Mutating a minibinder against an Anabaena all0458 homolog

The surface this binder covers runs along neighboring helices, where a stretch rich in glutamates lies beside a patch of leucine, methionine and aromatic side chains, with a C-terminal tail nearby. It belongs to the uncharacterized low temperature-induced protein all0458 homolog from Anabaena variabilis. All structures and outcomes here are model predictions, not laboratory measurements.

The target sequence: MPRINIGLTDEQRQGVINLLNQDLADSYLLLVKTKKYHWDVVGPQFRSLHQLWEEHYEKLTENIDAIAERVRTLGGYPIGSMEGFLQLATLKEHAGDVPSATGMVANLVQDHEQLIRNLRDHVDRSGDEFQDQGTADFLTGLMEEHEEIAWMLRSFIEGQPIEPNGTQPATETKTPVGV

The starting minibinder, 94 residues long: MTPEQRERLERVAELAERILRNRGTGQAERDLAELRELLEIEPEMILEFFREMARRQSRKARENAGDPAKARAARKLRAGYYQLWAWSFMVVFQ

Folding the sequences together gives this model.
Amino acid sequence: MPRINIGLTDEQRQGVINLLNQDLADSYLLLVKTKKYHWDVVGPQFRSLHQLWEEHYEKLTENIDAIAERVRTLGGYPIGSMEGFLQLATLKEHAGDVPSATGMVANLVQDHEQLIRNLRDHVDRSGDEFQDQGTADFLTGLMEEHEEIAWMLRSFIEGQPIEPNGTQPATETKTPVGV
Amino acid sequence: MTPEQRERLERVAELAERILRNRGTGQAERDLAELRELLEIEPEMILEFFREMARRQSRKARENAGDPAKARAARKLRAGYYQLWAWSFMVVFQ
């Protein structure tokens, strides 16, 4: 690693760089899967899902750049090969037959939830194990965004409407939305 | 952008700030009802506005990584604009 004097040891910086590269790899797999489903989706939800997945892969692209830039600010070099992504990723590809629109949504929910669990662990480790509160804060932001994406995807399966004023569906019970 | 579109966008911005400030109130319900009417007229402009506002706050949070209070405030505002975007998306596409 390049010599960096920012109040972290080389071991601490390498530790968080390893976490970031895994998140980068998973984000790339998720980008590819989201783009694939954007291309393939058919059926009565085509208009909504086609547009939604375009928004999601554009957001994933921004997040990928942000993760890679964080690695660079810590003096590391981000992973940048398909082989490297496949070796580090925790997500699995779904090569083969094209699923139904509902199956596509379910697959993406599962993937976002896996990444959320990883990010939660990486937040804790960045702060507690590696003493890098900057990376912990950065990863917290990404985790929250993926929670929102998963929540919106689940509305296509679970049928819960999105209520920005905090009103819960079907019960007419007012529940504040945390922001 | 036409002058009418600019005026509508300014109203959208005002409604959004009030909704996010006044969640759970009758005022926020009335503001959402007006926003729904504006979505019938300018769906693409309003969707893009909320998307861009959320993305600006995401960038602001990243730019303020050294100031946790500012970064957290930006993430909170980002989440609010994302929820308005998500609601608007469902209004337009459902």
């Amino acid at each position: 690693m390049p010599r960096i004097n920012i109040g972290l040891t080389d071991e601490q910086r390498q530790g968080v760089i390893n976490l970031l590269n895994q998140d980068l790899a998973d984000s790339y797999l998720l980008l590819v899967k989201t783009k694939k489903y954007h291309w393939d989706v058919v059926g009565p939800q085509f208009r909504s899902l086609h547009q939604l997945w375009e928004e999601h892969y554009e957001k994933l692209t921004e997040n990928i750049d942000a993760i890679a830039e964080r690695v660079r600010t810590l003096g590391g070099y981000p992973i940048g090969s398909m082989e490297g992504f496949l070796q580090l990723a925790t997500l699995k590809e779904h090569a083969g037959d094209v699923p139904s629109a509902t199956g596509m949504v379910a697959n993406l929910v599962q993937d976002h939830e896996q990444l959320i669990r990883n990010l939660r662990d990486h937040v804790d480790r960045s702060g507690d194990e590696f003493q890098d509160q900057g990376t912990a804060d950065f990863l917290t932001g990404l985790m929250e965004e993926h929670e929102e994406i998963a929540w919106m995807l689940r509305s296509f399966i679970e049928g819960q409407p999105i209520e920005p004023n905090g009103t819960q569906p079907a019960t007419e019970t007012k529940t504040p939305v945390g922001v | 952008m036409t002058p009418e579109q600019r005026e509508r966008l300014e109203r959208v911005a005002e409604l959004a700030e009030r909704i996010l400030r006044n969640r759970g109130t009758g005022q926020a319900e009335r503001d959402l009802a007006e926003l729904r009417e504006l979505l019938e007229i300018e769906p693409e402009m309003i969707l893009e506005f909320f998307r861009e506002m959320a993305r600006r706050q995401s960038r602001k949070a990243r730019e303020n990584a050294g100031d946790p209070a500012k970064a957290r405030a930006a993430r909170k505002l980002r989440a609010g604009y994302y929820q308005l975007w998500a609601w608007s998306f469902m209004v337009v596409f459902q």

Each design mutates the running best, which at first is the starting binder.

What does serine 58 to arginine do in the binder's third helix? The design probably underperforms in silico. Serine hydrogen-bonds to target Lys59 and Glu145, while arginine forms salt bridges with Glu62 and Glu145 and a hydrogen bond with Asn63. The binder shifts, however, and contacts lost elsewhere may offset the gain.

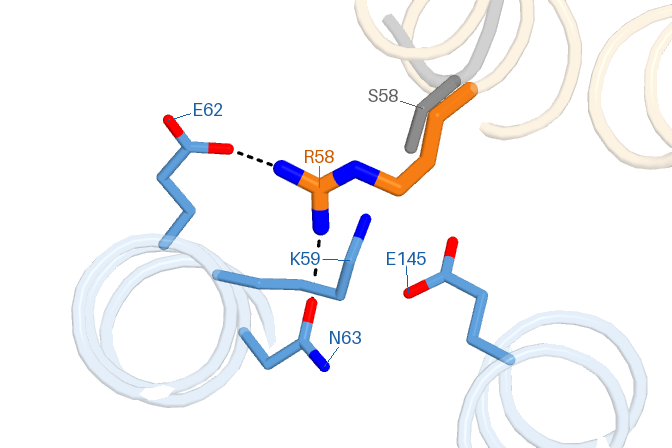
Serine 58 to arginine, with the old side chain gray, the new one orange, and target Lys59, Glu62, Asn63 and Glu145 blue. The close-ups each come from a single predicted structure, whose polar contacts are dashed; only those that persist from model to model count as bonds in the text.

How about tryptophan 87 to leucine, in the fourth helix? It ties with the running best and is not kept. Leucine rests against target Ile162 instead of Pro164, apparently an even trade along the tail.

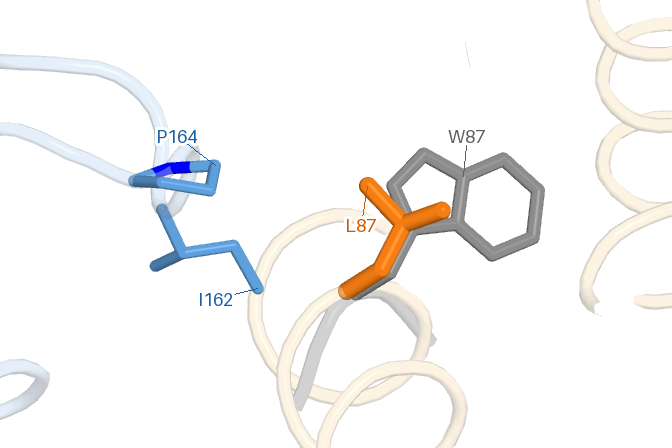
Tryptophan 87 to leucine, with target Ile162 and Pro164.

What happens with arginine 78 to lysine plus phenylalanine 93 to glutamine? The pair underperforms by a wide margin in silico. Arg78 had paired with target Glu145 and Glu148, and Phe93 had lain against target Arg47, Ser48 and Gln51. The mutant cannot be placed reliably, and neither mutation can be singled out.

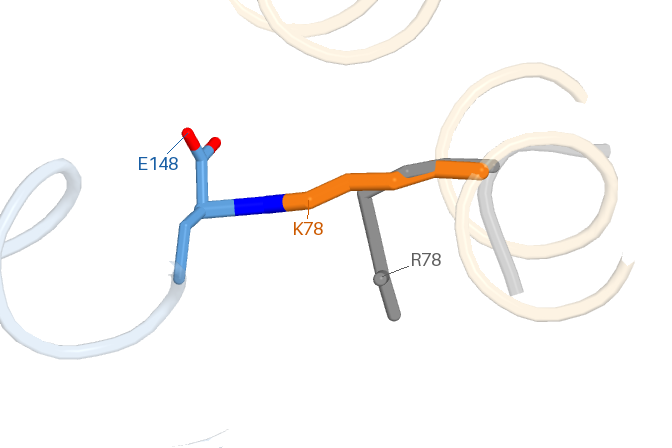
Arginine 78 to lysine near target Glu148, with the old binder overlaid on the new pose.

What about alanine 79 to serine, valine 92 to isoleucine and phenylalanine 93 to tyrosine? Together they slightly outperform the starting binder in silico and become the running best. Alanine only grazed target Glu148, whereas serine's hydroxyl hydrogen-bonds to it. Tyr93 keeps the old ring's contacts, and Ile92 loses a backbone hydrogen bond to target Arg47. The new bond may help, but no mutation is tested alone.

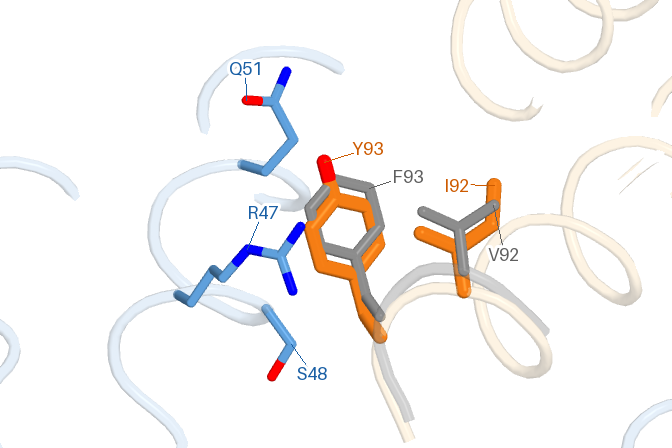
Phenylalanine 93 to tyrosine and valine 92 to isoleucine, with target Arg47, Ser48 and Gln51.

How do methionine 90 to phenylalanine and isoleucine 92 to tyrosine fare? They draw level in silico and are set aside. Phe90 retains target Met152 and Phe156 and adds Ser155 and Ile162, while Tyr92 hydrogen-bonds to target Arg47. These added contacts bring no net gain.

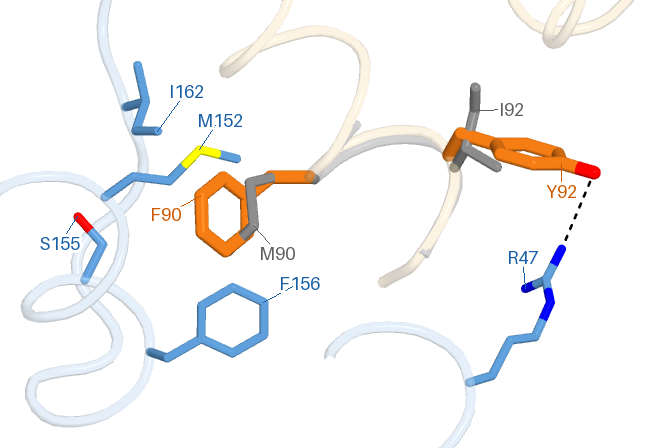
Methionine 90 to phenylalanine and isoleucine 92 to tyrosine, with target Arg47, Met152, Ser155, Phe156 and Ile162.

What follows from tryptophan 85 to tyrosine? In silico, it underperforms the running best. From the fourth helix, tryptophan spans target Leu52, Glu55 and Met152, but tyrosine keeps only Glu55. The smaller, more polar ring probably leaves the hydrophobic patch between the target's helices poorly covered.

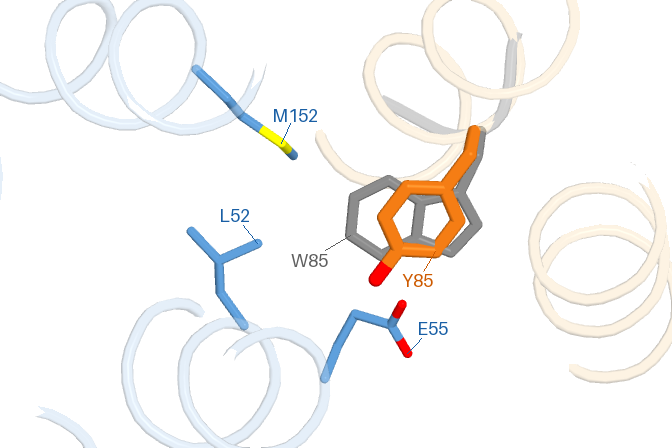
Tryptophan 85 to tyrosine, with target Leu52, Glu55 and Met152.

Does methionine 53 to glutamine change anything? The prediction hardly moves, and methionine stays. Neither side chain at this third-helix position makes lasting contact with the target, which may explain the indifference.

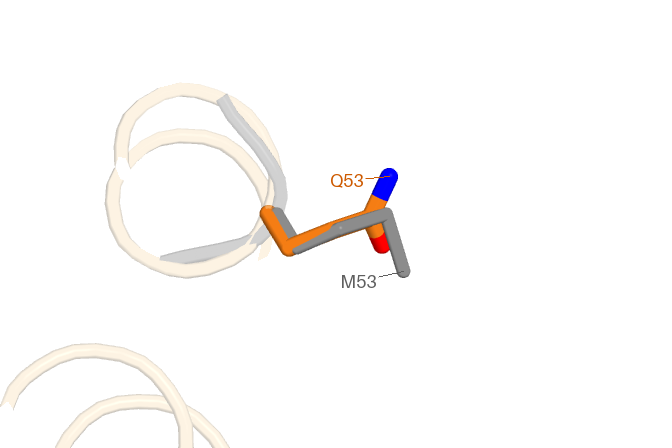
Methionine 53 to glutamine, with no target residue near enough to draw.

What of arginine 75 to asparagine with serine 79 to histidine? This design underperforms in silico. Arg75's salt bridges to target Asp137 and Glu144 vanish, as does Ser79's bond to target Glu148. The binder sits differently, with His79 hydrogen-bonding to target Trp151 and Glu158, seemingly a poor substitute for its hold on the acidic stretch.

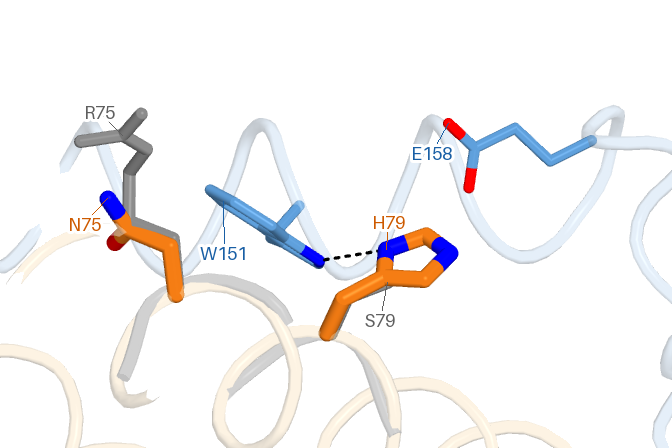
Serine 79 to histidine and arginine 75 to asparagine, with target Trp151 and Glu158 and the old binder overlaid on the new pose.

And tyrosine 93 to histidine? It matches the running best in silico without replacing it. Histidine gives up packing against target Arg47 and Gln51 but hydrogen-bonds to Ser48 and Gln51, so this polar edge seems to accept different rings.

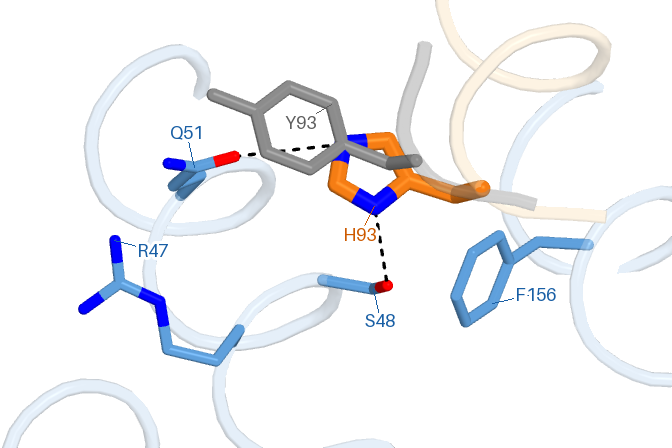
Tyrosine 93 to histidine, with target Arg47, Ser48, Gln51 and Phe156.

What comes of arginine 36 to methionine with arginine 78 to histidine? The design underperforms heavily in silico. Arg36, in the second helix, has no lasting target contact, whereas Arg78 lies against target Glu145 and forms a salt bridge with Glu148. The mutant has no dependable placement. Histidine is shorter and mostly uncharged, which makes position 78 the likelier cause, though the two mutations are not separated.

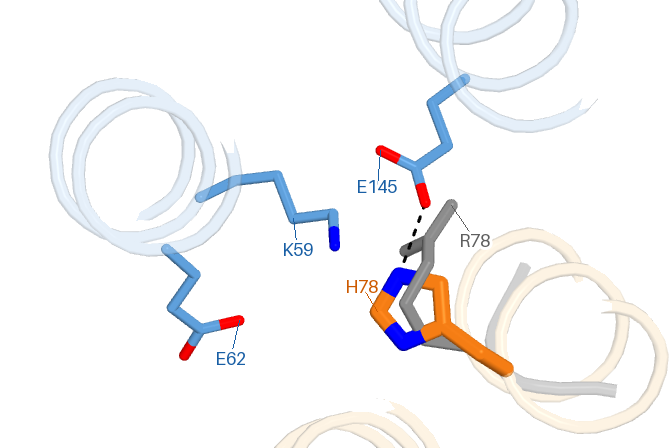
Arginine 78 to histidine, with target Lys59, Glu62 and Glu145 and the old binder overlaid on the new pose.

Where do arginine 62 to lysine and tyrosine 82 to arginine lead? The combination underperforms in silico. Binder position 62 leaves target Ala66 for a salt bridge with Asp65, and position 82 leaves target Glu148 for one with Glu62. The charges are complementary, but they meet in a different binding arrangement that may fit less well overall.

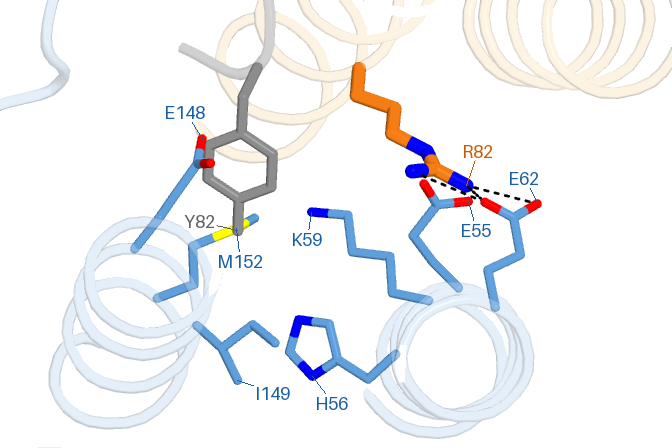
Tyrosine 82 to arginine, with target residues including Lys59, Glu62 and Glu148.

How does tryptophan 87 to isoleucine fare? It comes out about even in silico and is not adopted. Isoleucine touches target Ala170 in place of Pro164, and binder Gly24 loses its hydrogen bonds to target Asn165. As with leucine, the tail seems to find other contacts at little cost.

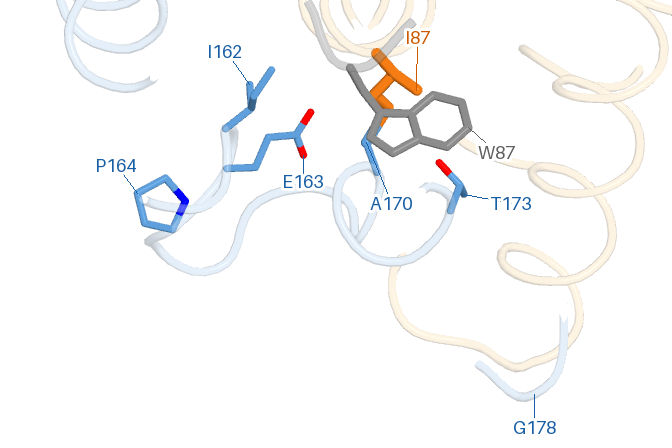
Tryptophan 87 to isoleucine, with target tail residues including Ile162, Pro164 and Ala170.

What if arginine 51 to lysine accompanies arginine 78 to lysine? The result slightly underperforms in silico. Lys51 keeps the salt bridges to target Glu55 and Glu58, and Lys78 pairs with target Glu145 and Glu148, so these contacts do not explain the dip. Its small size suggests that lysine at 78 was not the sole cause of the earlier large drop alongside glutamine at 93.

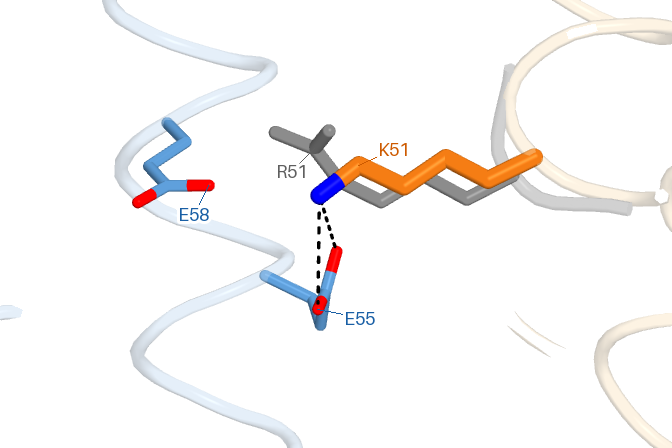
Arginine 51 to lysine, with target Glu55 and Glu58.

What do arginine 55 to lysine, glutamine 83 to methionine and tyrosine 93 to histidine do together? In silico, the trio underperforms. Lys55 keeps a salt bridge to target Glu62 but loses the one to Glu55. Met83 touches more of the target's tail, and His93 hydrogen-bonds to target Gln51. Since the histidine was neutral alone, suspicion falls on the other two mutations, perhaps on the shorter reach of lysine.

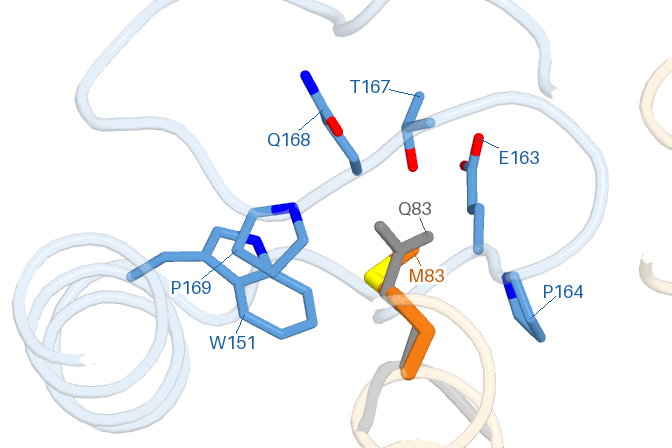
Glutamine 83 to methionine, with target residues including Trp151, Pro164, Thr167, Gln168 and Pro169.

What is the effect of glycine 24 to serine, in a binder loop? It makes no real difference in silico, and glycine stays. The backbone hydrogen bonds to target Asn165 disappear, but binder Ile19 picks up that same residue, which may compensate.

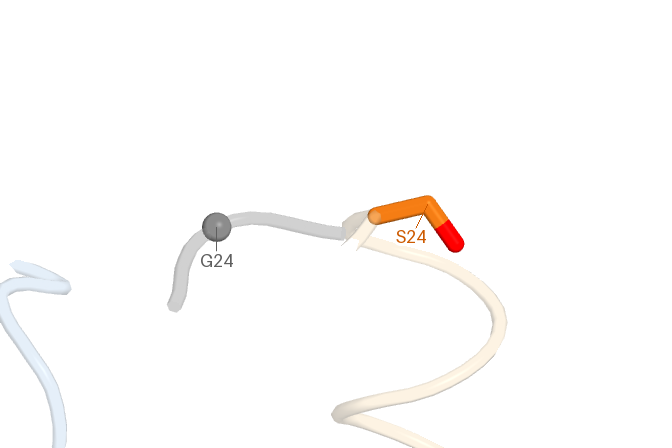
Glycine 24 to serine, with the old binder overlaid on the new pose and no target residue near enough to draw.

How about alanine 71 to serine with tryptophan 87 to isoleucine? The pair outperforms in silico and becomes the running best. In the fourth helix, alanine only brushed target Asp137, while serine hydrogen-bonds to it. Ile87 settles against target Ile162, and binder Tyr82 and Ala86 gain contact with target Trp151. Because the isoleucine was neutral alone, the gain probably comes from the serine, by itself or in combination.

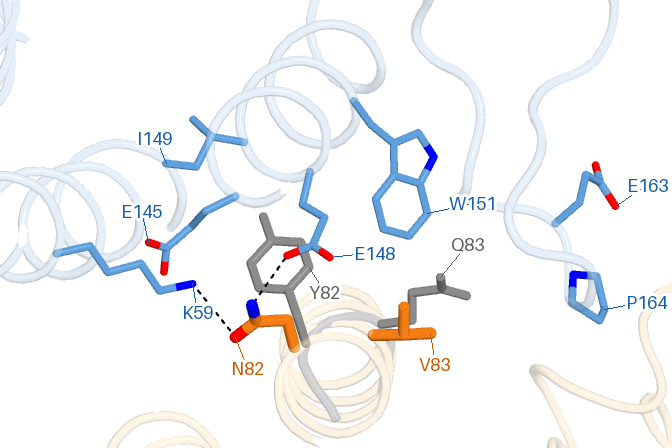
Tyrosine 82 to asparagine and glutamine 83 to valine, with target residues including Lys59, Glu148, Trp151 and Pro164.

That design is preceded by another, made from the running best that still has Ala71 and Trp87. What happens with tyrosine 82 to asparagine, glutamine 83 to valine and leucine 84 to glycine? The design underperforms by a long way in silico. Asn82 hydrogen-bonds to target Lys59 and Glu148, but the ring's packing is gone. Val83 scarcely reaches target Trp151, and Gly84 loses target Pro164. All three are smaller and less suited to a helix, so they may also loosen the fourth helix. None is kept, and the design with Ser71 and Ile87 is the one carried forward.

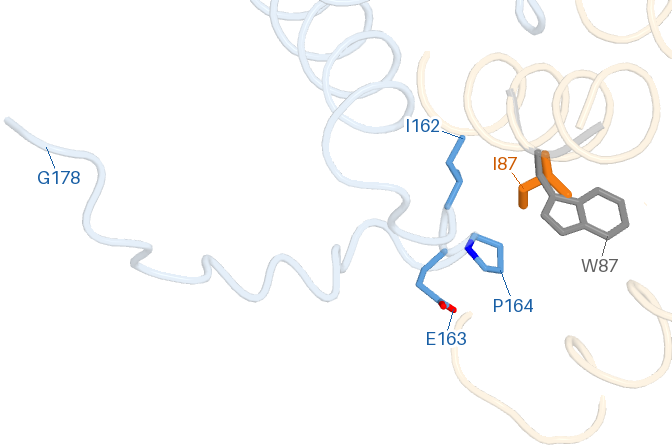
Tryptophan 87 to isoleucine in the design with Ser71, with target Ile162, Glu163, Pro164 and Gly178.

What does serine 58 to arginine do on this running best? It outperforms in silico and is kept. Serine's hydrogen bonds again give way to salt bridges with target Glu62 and Glu145, and the arginine lies along both, despite the like charge of target Lys59 nearby. The binder shifts, bringing its Ile19 and Leu84 against target Val179. The same mutation probably hurt the starting binder, so the intervening changes may have made a shift easier to accommodate.

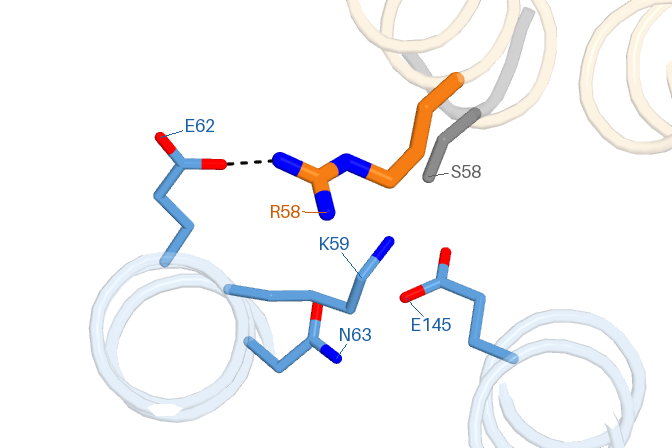
Serine 58 to arginine, with target Lys59, Glu62, Asn63 and Glu145.

And phenylalanine 89 to tyrosine with isoleucine 92 to tyrosine? They underperform in silico. Phe89 nestles among target Ser48, Gln51, Leu52 and Met152, whereas tyrosine packs only against Leu52 and hydrogen-bonds to the target's backbone. Tyr92 lacks the backbone bond to target Arg47 that Ile92 has by now regained. The added hydroxyl at 89 may cause the accompanying shift, in which binder Ser71 loses target Asp137, but that mutation is not tested alone.

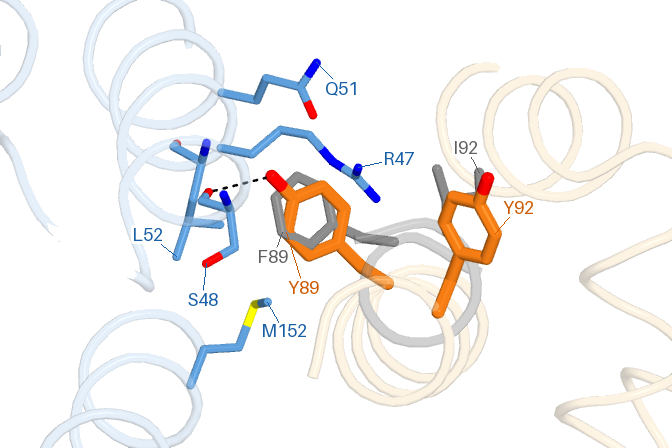
Phenylalanine 89 to tyrosine and isoleucine 92 to tyrosine, with target Arg47, Ser48, Gln51, Leu52 and Met152.

The overall best carries serine 58 to arginine, alanine 71 to serine, alanine 79 to serine, tryptophan 87 to isoleucine, valine 92 to isoleucine and phenylalanine 93 to tyrosine. It far outperforms the starting binder in silico, and its interface is predicted with confidence.

Its sequence: MTPEQRERLERVAELAERILRNRGTGQAERDLAELRELLEIEPEMILEFFREMARRQRRKARENAGDPAKSRAARKLRSGYYQLWAISFMVIYQ

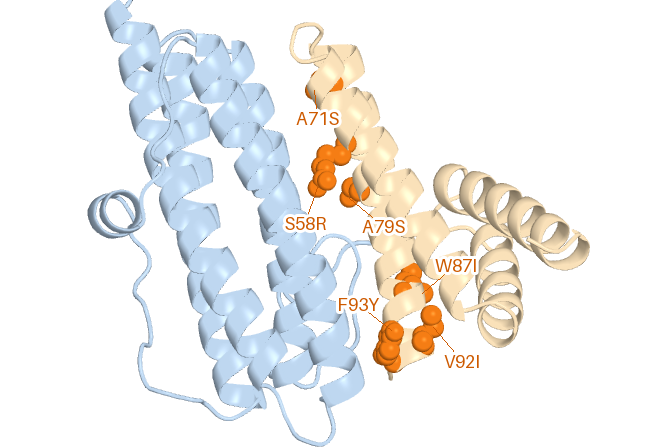
The whole final complex, with the target pale blue, the binder pale orange and the side chains that differ from the start as orange spheres.

Against this target, the predictions favor arginines at binder positions 51, 55, 58, 62, 75 and 78, facing the acidic stretch, though the benefit at 58 depends on the rest of the sequence. They also appear to favor serines at 71 and 79, whose small hydroxyls reach target Asp137 and Glu148. Over the hydrophobic patch around target Leu52, Trp151, Met152 and Phe156, they favor bulky side chains: Tyr82, Trp85, Phe89, and methionine or phenylalanine at 90. Position 93 accepts several aromatic rings, and 87 accepts several hydrophobic side chains.

The predictions argue against removing the positive charge at 75 or 78, shrinking positions 82 to 85, or losing the ring at 93, although most of that evidence comes from combined mutations. Contacts with the target's tail come and go with no consistent effect, so its helices look like the better surface to build on.